The target is a META domain-containing protein from a Methanomassiliicoccales archaeon.

Target sequence: MNSNKSSLPVIDRIWSLEEMVLGKRTLKAEKGLFTLFLEVDGNARMRVDCNRAHGSYRLRKDSLSFGPLAATRAYCGGESLHDHFLQLIEATHSYKIQGDRLTLISLDGMLIFSPLG

Starting nanobody, numbered sequentially along its chain: QVQLQESGGGSVQPGGSLTLSCAASGYIENIFAMGWFRQAPGKENEGVAAILIDSGRTTYADSVKGRFTISRDNAKDTVYLRMNSLKPEDTAIYYCASFEYDPDTGRLESYWGQGTQVTVSS

Computed backbone of the complex, before any changes:
Amino acid sequence: MNSNKSSLPVIDRIWSLEEMVLGKRTLKAEKGLFTLFLEVDGNARMRVDCNRAHGSYRLRKDSLSFGPLAATRAYCGGESLHDHFLQLIEATHSYKIQGDRLTLISLDGMLIFSPLG
Amino acid sequence: QVQLQESGGGSVQPGGSLTLSCAASGYIENIFAMGWFRQAPGKENEGVAAILIDSGRTTYADSVKGRFTISRDNAKDTVYLRMNSLKPEDTAIYYCASFEYDPDTGRLESYWGQGTQVTVSS
């Protein structure tokens, strides 16, 4: 099978959230406000608006899941996507990468990232 | 471009079975996932089951595991939801959805069917 575009590595790259899909709604995120970094050692580190989070991850050919997350607990404001982001991270069961887009997939919704920088 | 047509909804008694169908047509070659979602009156839309097109990997909401099965007919571009042991709380409008990347922009696009009613009552 021949791919039309080469895809960026998922691990060891800072990913910035572009969009969040919740049911039929699509919500946009400010660049850099929500980030994901999958360390080669199996630890995931995240910026979550005004907070930071980390936890283990498991990545295989077409699946991605996260273990329990430890996060700081500052209040980021009523308009923040903070809780939705964490919900979708914790619900993630698979992913798709195409070109410079990484999509985390769950039944609760999707998180669409692009490279930071 | 993608059109989704659900069928197979109806009324059944608790413990009954139904199979929903979702036929995809139009420009479907970029679809990477399809799924079933449901919405009961006064509740938020929730995911029920999904399937990745390339791998066939499936996932299910906890509330339906062991009772519902999602499957796909590759030759017909049709996705099914086999629902067994139905309960009153399964009553909802069930929607089929497909997800793809726009080949020009790389952005995620979703397409949704019109929904089919499933009613489980005595």

Every structure and binding outcome here comes from computation, not from experiment.

## Candidate 1: position 104

What happens when the binder's Asp104, in CDR3, changes to Glu?

Predicted binding stays about the same. Neither acid makes a lasting contact with the target, so the extra length appears to offer nothing. Elsewhere, binder Arg57 gains a salt bridge to target Asp62, with no net benefit. The starting design remains the incumbent, the best so far.

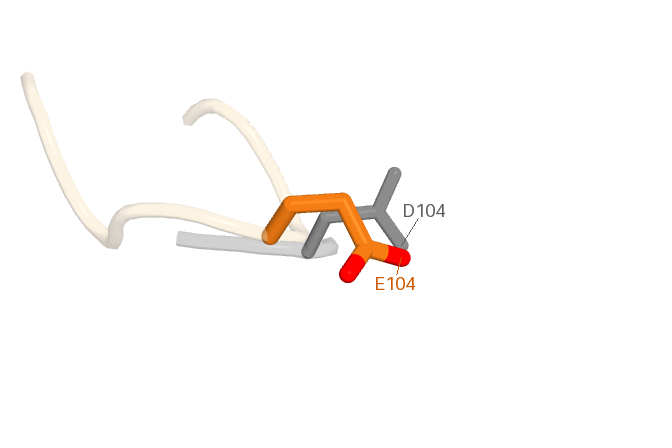
Asp104 to Glu, with the old side chain in gray and the new one in orange; target residues, blue in these close-ups, are too distant to be drawn. In every panel, a dashed line is a polar contact in that particular model; a bond that most other predictions lack is treated as absent in the text.

## Candidate 2: position 100

How does the binder respond to changing Glu100 to Thr in CDR3?

The calculation is indifferent. Neither side chain engages the target steadily, which probably explains why removing the charge matters so little. The incumbent stays.

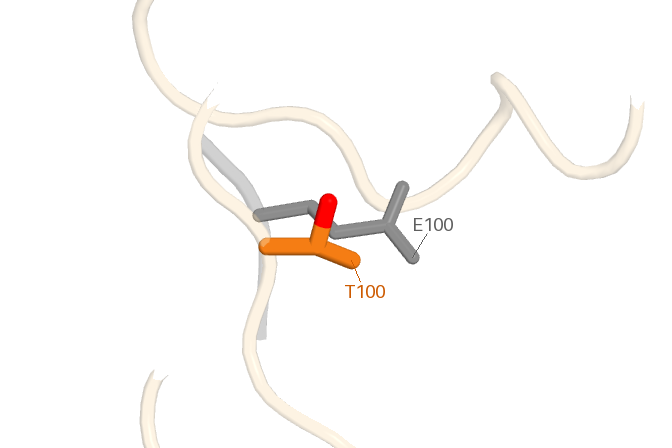
Glu100 to Thr, with no target residue near enough to be drawn.

## Candidate 3: position 101

What follows from changing the binder's Tyr101, also in CDR3, to Asn?

Binding is predicted to hold about level, so the incumbent stays. Tyrosine lies against target Lys96 and Gln98 and hydrogen-bonds to Thr103 and the Lys96 backbone, whereas asparagine only grazes these residues. Binder Asp54 also loses its salt bridge to target Lys96. Gains elsewhere may compensate: binder Arg57 pairs with target Asp62, and binder Leu108 meets target Val21.

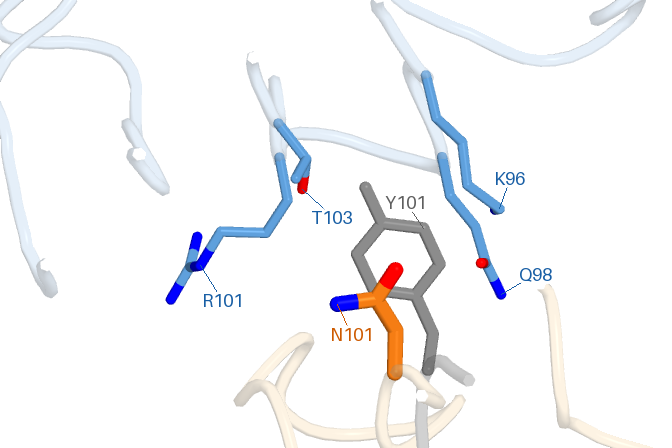
Tyr101 to Asn, beside target Lys96, Gln98, Arg101 and Thr103.

## Candidate 4: positions 57 and 101

How does the binder fare with Arg57 to Ala in CDR2 together with Tyr101 to Glu?

The pair is predicted to diminish binding greatly, and no reliable arrangement of the complex emerges. The changes remove an arginine that only brushes target Asp62, Ser63 and His93, along with the tyrosine's ring and hydroxyl. Either or both could be responsible, and neither is kept.

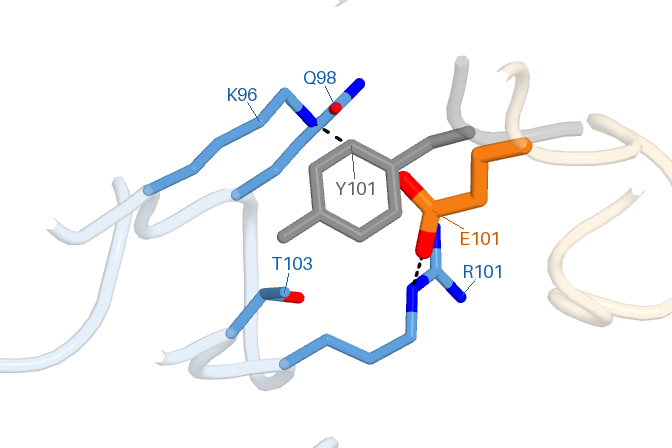
Tyr101 to Glu, with target Lys96, Gln98, Arg101 and Thr103.

## Candidate 5: position 57

What does the binder's Arg57 to Tyr do on its own?

It is predicted to boost binding. Where arginine makes glancing contact, tyrosine settles against the target's loop residues Asp62 and Ser63 and strand residue Ser94. A flat, fairly rigid ring plausibly covers this polar patch better than a flexible chain. In CDR3, binder Tyr101 and the Gly106 backbone also gain packing and a hydrogen bond, respectively, with target Arg101. This candidate becomes the incumbent.

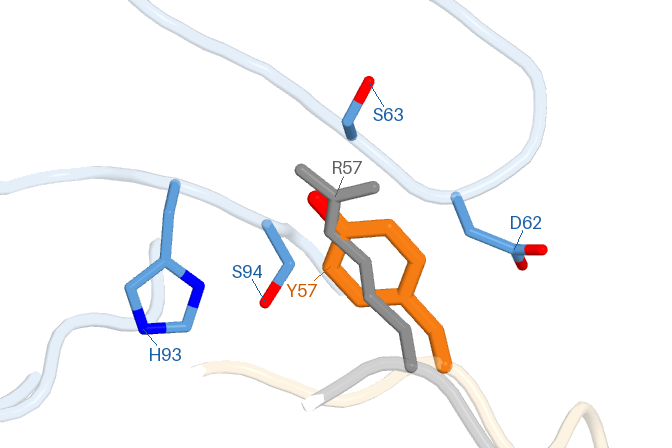
Arg57 to Tyr, near target Asp62, Ser63, His93 and Ser94.

## Candidate 6: position 32

What is the effect of changing the binder's Phe32, in CDR1, to Leu?

The candidate is predicted to bind worse and is set aside. Phenylalanine spans target Lys96, Ile105 and Met110. Leucine keeps Lys96 and picks up Thr103 but loses the hydrophobic pair, suggesting that it covers this strand surface less well. Binder Tyr101 also trades its contacts with target Gln98 and Thr103 for Ile112, and the hydrogen bond from binder Gly106 disappears.

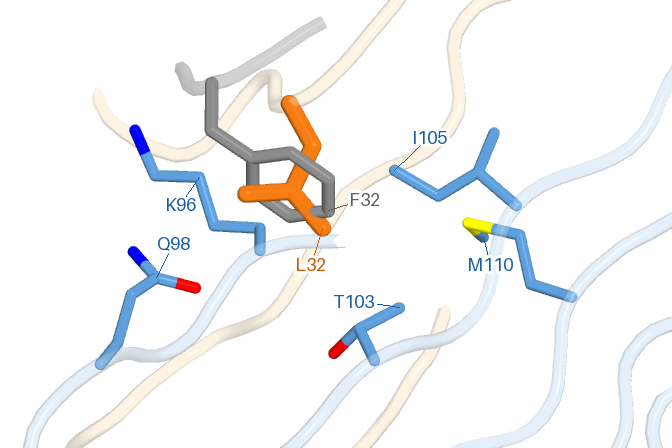
Phe32 to Leu, among target Lys96, Gln98, Thr103, Ile105 and Met110.

## Candidate 7: position 52

Where does changing the binder's Leu52 to Tyr, in CDR2, lead?

The calculation strongly disfavors it and cannot place the binder with any certainty. Leucine sits at the edge of contact with target Asp62, Ser94, Tyr95 and Ile105. Such light contact need not mean spare room, and the larger ring may simply not fit. The incumbent keeps leucine.

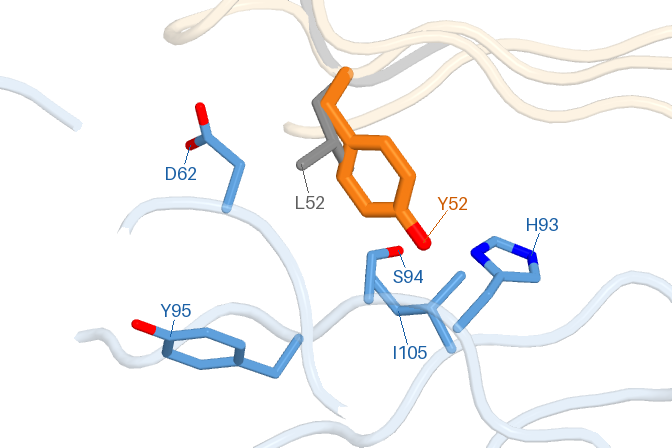
Leu52 to Tyr, overlaid on the incumbent's position, with target Asp62, His93, Ser94, Tyr95 and Ile105.

## Candidate 8: position 55

What comes of the binder's Ser55 to Ala in CDR2?

This change is predicted to diminish binding and is dropped. Serine only skims target Asp62 in the incumbent, while alanine rests against it, and binder Thr59 loses its hydrogen bond to target His93. A methyl group may be a poorer neighbor for an acid than a hydroxyl is, though the contacts give no firm explanation.

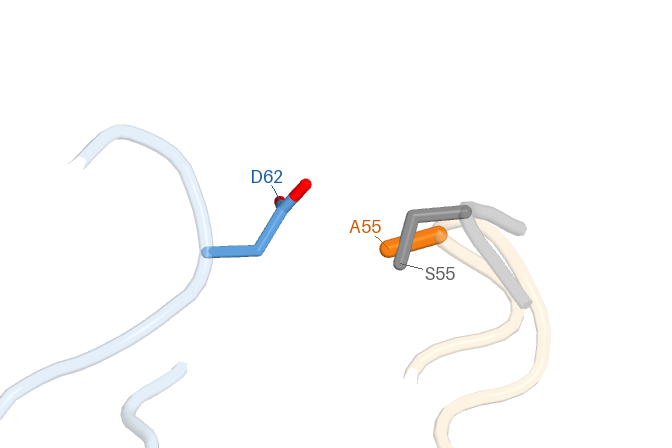
Ser55 to Ala, next to target Asp62.

## Candidate 9: positions 55 and 108

How do the binder's Ser55 to Asn and, in CDR3, Leu108 to Tyr work together?

The candidate is predicted to bind far worse. Asn55 gains a hydrogen bond to target Asp62. Tyr108 keeps leucine's contact with target Ile112, reaches Arg101 and hydrogen-bonds to Thr103. However, binder Tyr101 loses its own bond to Thr103, and binder Tyr57 and Thr59 lose, respectively, their packing on target Asp62 and bond to His93. The new contacts seem to displace established ones, but the blame cannot be divided. Neither change is kept.

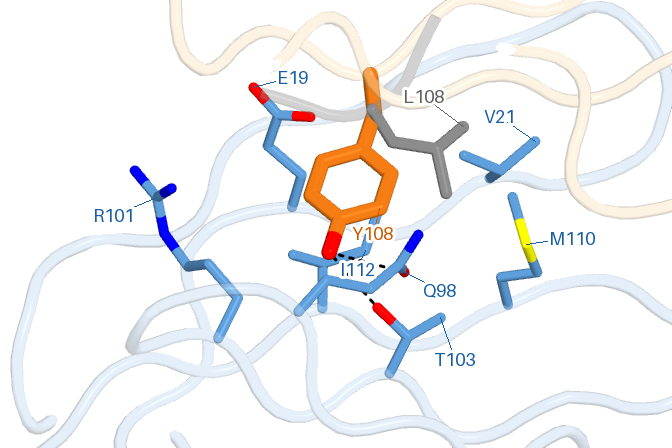
Leu108 to Tyr, with target Glu19, Val21, Gln98, Arg101, Thr103, Met110 and Ile112.

## Candidate 10: position 32

What if the binder's Phe32 changes to Tyr?

Predicted binding falls sharply, and the model finds no dependable complex. The only addition is a hydroxyl, on a ring that lies against target Lys96, Ile105 and Met110. It may crowd this largely nonpolar spot or be buried without a partner. Phe32 stays.

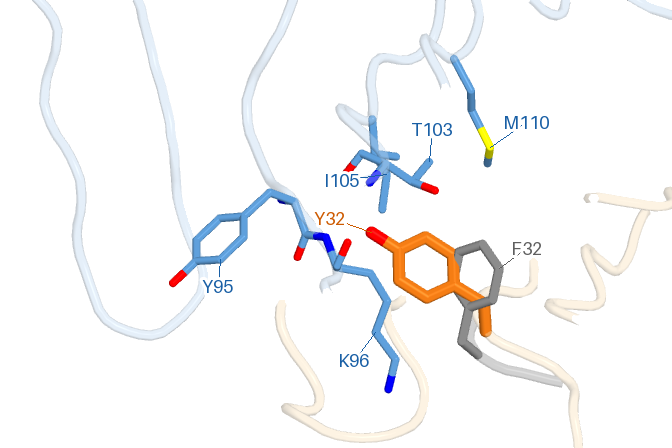
Phe32 to Tyr, superimposed on the incumbent's position, with target Tyr95, Lys96, Thr103, Ile105 and Met110.

## Candidate 11: position 101

How does the calculation treat the binder's Tyr101 to Trp?

It strongly disfavors the change, and the incumbent stands. Tryptophan keeps tyrosine's packing against target Gln98 and Arg101 but loses Lys96 and the hydrogen bond to Thr103. Those losses hardly explain so large a drop, since asparagine gave up much the same at no net cost. The bulkier ring may sit awkwardly among its present neighbors.

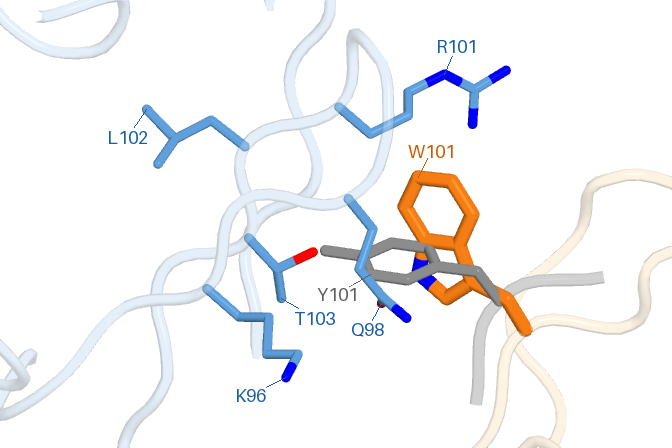
Tyr101 to Trp, beside target Lys96, Gln98, Arg101, Leu102 and Thr103.

## Candidate 12: position 57

What results from changing the binder's Tyr57 to Thr?

The candidate is predicted to bind worse. Threonine hydrogen-bonds to target Asp62 but gives up the ring's packing across Asp62, Ser63 and Ser94. Broad coverage appears to be worth more here than that bond, and Tyr57 is retained.

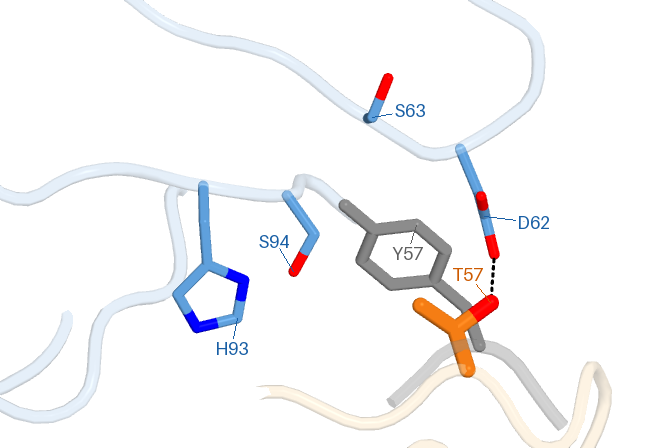
Tyr57 to Thr, near target Asp62, Ser63, His93 and Ser94.

## Candidate 13: position 106

What happens when the binder's Gly106, in CDR3, changes to Lys?

The calculation favors it. Glycine offers a backbone hydrogen bond to target Arg101. Lysine instead lies along that arginine and forms a salt bridge with Asp100 in the adjoining target loop, gains that apparently outweigh bringing like charges together. Binder Phe32 also reaches target Gln98, while binder Tyr101 loses its bond to Thr103. The new incumbent carries Tyr57 and Lys106.

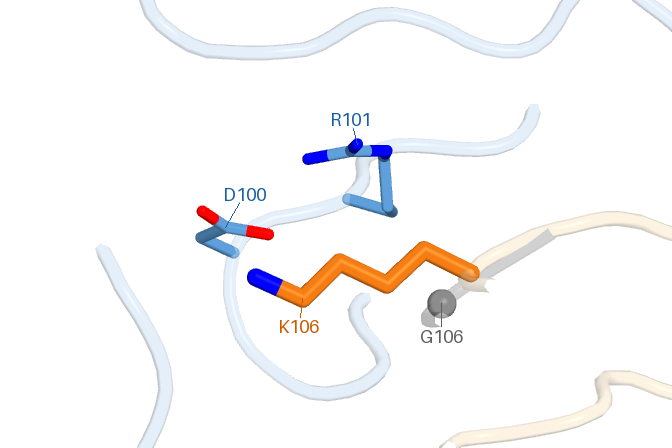
Gly106 to Lys, with target Asp100 and Arg101.

## Candidate 14: positions 50 and 106

How does the binder do with Ala50 to Tyr in CDR2 plus Lys106 to Trp?

Together they are predicted to diminish binding. Alanine scarcely reaches target Leu107, whereas Tyr50 lies against Ile105, Ser106 and Leu107 and hydrogen-bonds to Ser94 and the Ile105 backbone. Trp106 covers target Gln98, Gly99 and Arg101 but cannot pair with Asp100. Binder Tyr101 regains its bond to target Thr103, while binder Phe32 and Thr59 lose their Gln98 contact and His93 bond. The missing salt bridge may matter, but neither change is isolated, and both are dropped.

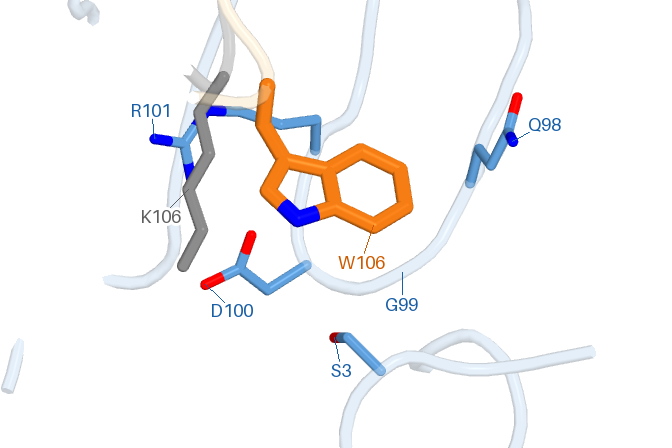
Lys106 to Trp, with target Ser3, Gln98, Gly99, Asp100 and Arg101.

## Candidate 15: position 101

What does the binder's Tyr101 to Val bring?

It is disfavored by the calculation. Valine still touches target Gln98 but no longer reaches Arg101, probably because it is too short. Binder Phe32 gains target Thr103, while the binder's framework residue Trp112 slips off target Gly23. The incumbent is unchanged.

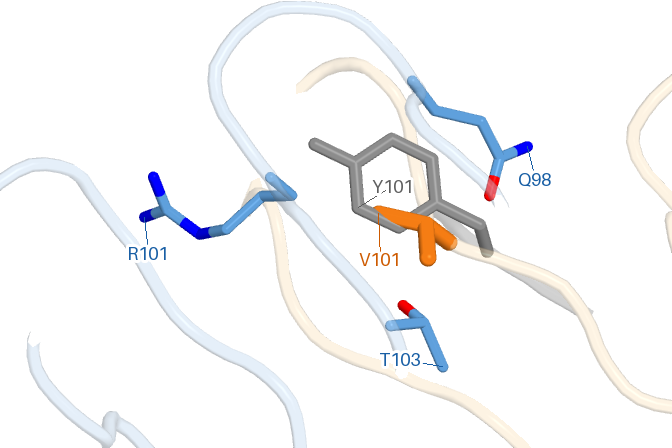
Tyr101 to Val, beside target Gln98, Arg101 and Thr103.

## Candidate 16: positions 57 and 108

What is the outcome of the binder's Tyr57 to Asn combined with Leu108 to His?

The candidate is predicted to bind much worse and is discarded. Asn57 makes only faint contact with target Asp62 and Ser94. His108 keeps target Ile112 and hydrogen-bonds to Thr103, but loses leucine's packing against Val21 and Met110 and its backbone bond to Glu19. Binder Thr59 also loses its bond to target His93. Both changes trade packing for smaller or more polar groups, and either could account for the drop.

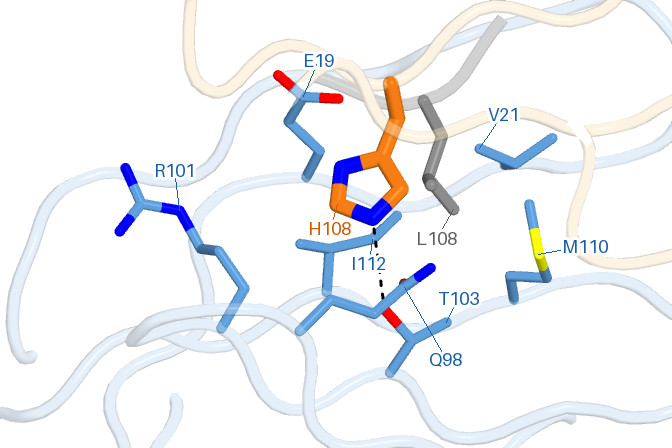
Leu108 to His, with target Glu19, Val21, Gln98, Arg101, Thr103, Met110 and Ile112.

## Candidate 17: positions 101 and 108

How do the binder's Tyr101 to Trp and Leu108 to Val fare as a pair?

They are predicted to boost binding, and both join the incumbent. Tryptophan rests against target Gln98 and Arg101, as tyrosine does. Valine keeps target Val21 and Ile112 but gives up Met110 and the backbone bond to Glu19, so the contacts do not explain the gain.

Tryptophan was strongly disfavored in candidate 11, which had Leu108 and Gly106. The smaller valine may make room for it, or Lys106 may have altered the loop. Valine is not tested alone, so the credit belongs to the combination.

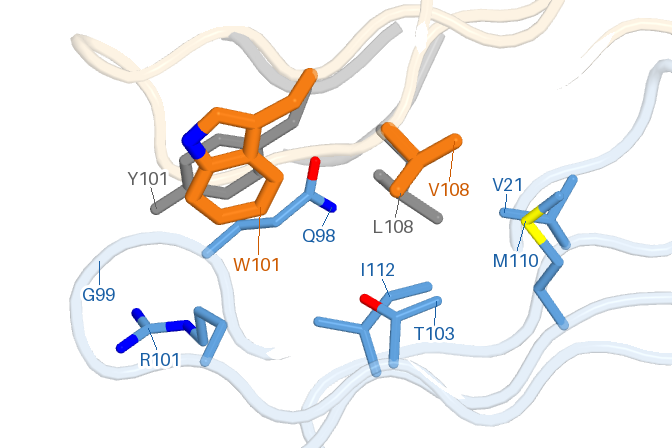
Tyr101 to Trp and Leu108 to Val, with target Val21, Gln98, Gly99, Arg101, Thr103, Met110 and Ile112.

## Candidate 18: position 59

What follows when the binder's Thr59, in CDR2, changes to Tyr?

Predicted binding is essentially unchanged, and the incumbent keeps threonine. Both residues lie against target His93 and Leu107. Threonine's hydrogen bond to His93 goes, but binder Tyr57 gains one to the His93 backbone, which may balance the loss.

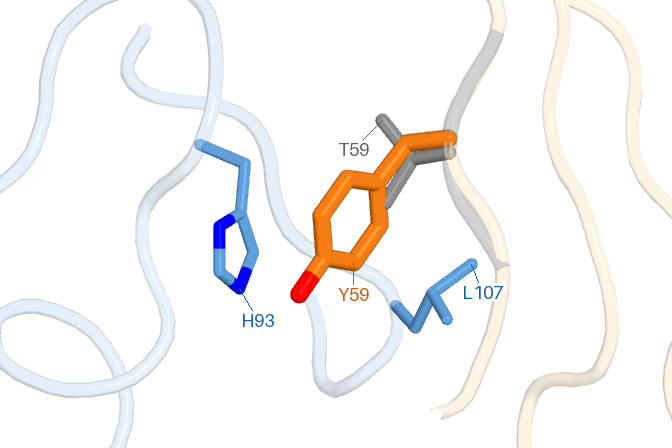
Thr59 to Tyr, next to target His93 and Leu107.

## Candidate 19: positions 101 and 108

What do the binder's Trp101 to Arg and Val108 to Pro do together?

They are heavily disfavored, and the calculation yields no trustworthy complex. Arginine puts a positive charge where tryptophan lay against the target's own Arg101. Proline restricts the backbone where valine met target Val21 and Ile112. Either could upset CDR3, and neither is kept.

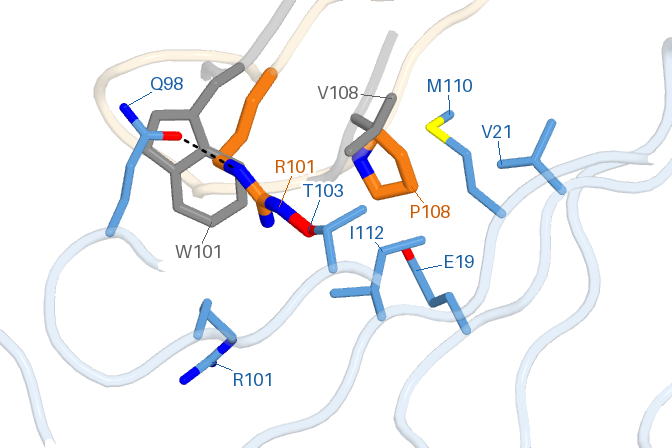
Trp101 to Arg and Val108 to Pro, with target Glu19, Val21, Gln98, Arg101, Thr103, Met110 and Ile112.

## The final design

Candidate 17 is the best overall and is predicted to bind far better than the starting nanobody, with a confidently modelled interface. It carries Arg57 to Tyr, Tyr101 to Trp, Gly106 to Lys and Leu108 to Val.

Final sequence: QVQLQESGGGSVQPGGSLTLSCAASGYIENIFAMGWFRQAPGKENEGVAAILIDSGYTTYADSVKGRFTISRDNAKDTVYLRMNSLKPEDTAIYYCASFEWDPDTKRVESYWGQGTQVTVSS

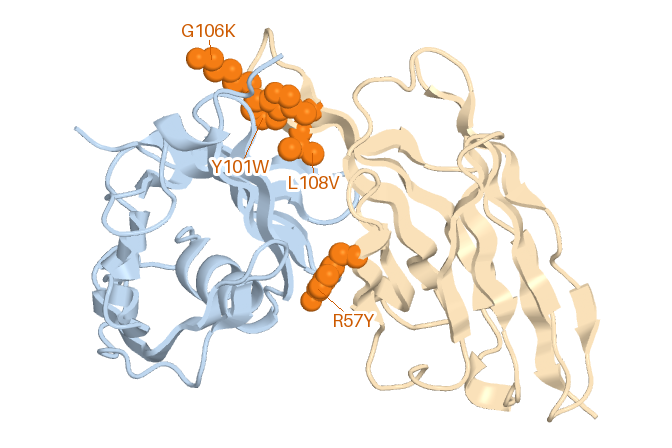
The whole final complex, with the target in pale blue, the binder in pale orange and the side chains that differ from the start as orange spheres.

## What the predictions favor

The predictions favor a binder that covers the target's strands with aromatic and nonpolar side chains and pairs with nearby charges. Binder position 32 prefers phenylalanine against target Lys96, Gln98, Ile105 and Met110. Position 57 prefers tyrosine across target Asp62, Ser63 and Ser94, and position 106 benefits from lysine beside target Asp100. Positions 101 and 108 are best chosen together: with Lys106 present, the calculation favors tryptophan against target Gln98 and Arg101, paired with valine against Val21 and Ile112.

The modelled interface also includes salt bridges from binder Asp54 to target Lys96 and from binder Arg107 to target Glu19. Binder Phe99 packs against target Met110, and binder Trp112 against target Gly23 and Lys24. None of these binder residues is varied, so their importance is untested. Binder position 59 accepts threonine or tyrosine, and the changes tried at 100 and 104 make little difference.

The predictions argue against leucine or tyrosine at binder position 32, tyrosine at 52, alanine at 55, threonine at 57, and valine at 101 or tryptophan there without its accompanying changes. Tyrosine, histidine and proline at 108 appear only in disfavored pairs, so the case against them is less certain. A new hydrogen bond is no guarantee of better predicted binding, especially when existing packing is lost with it.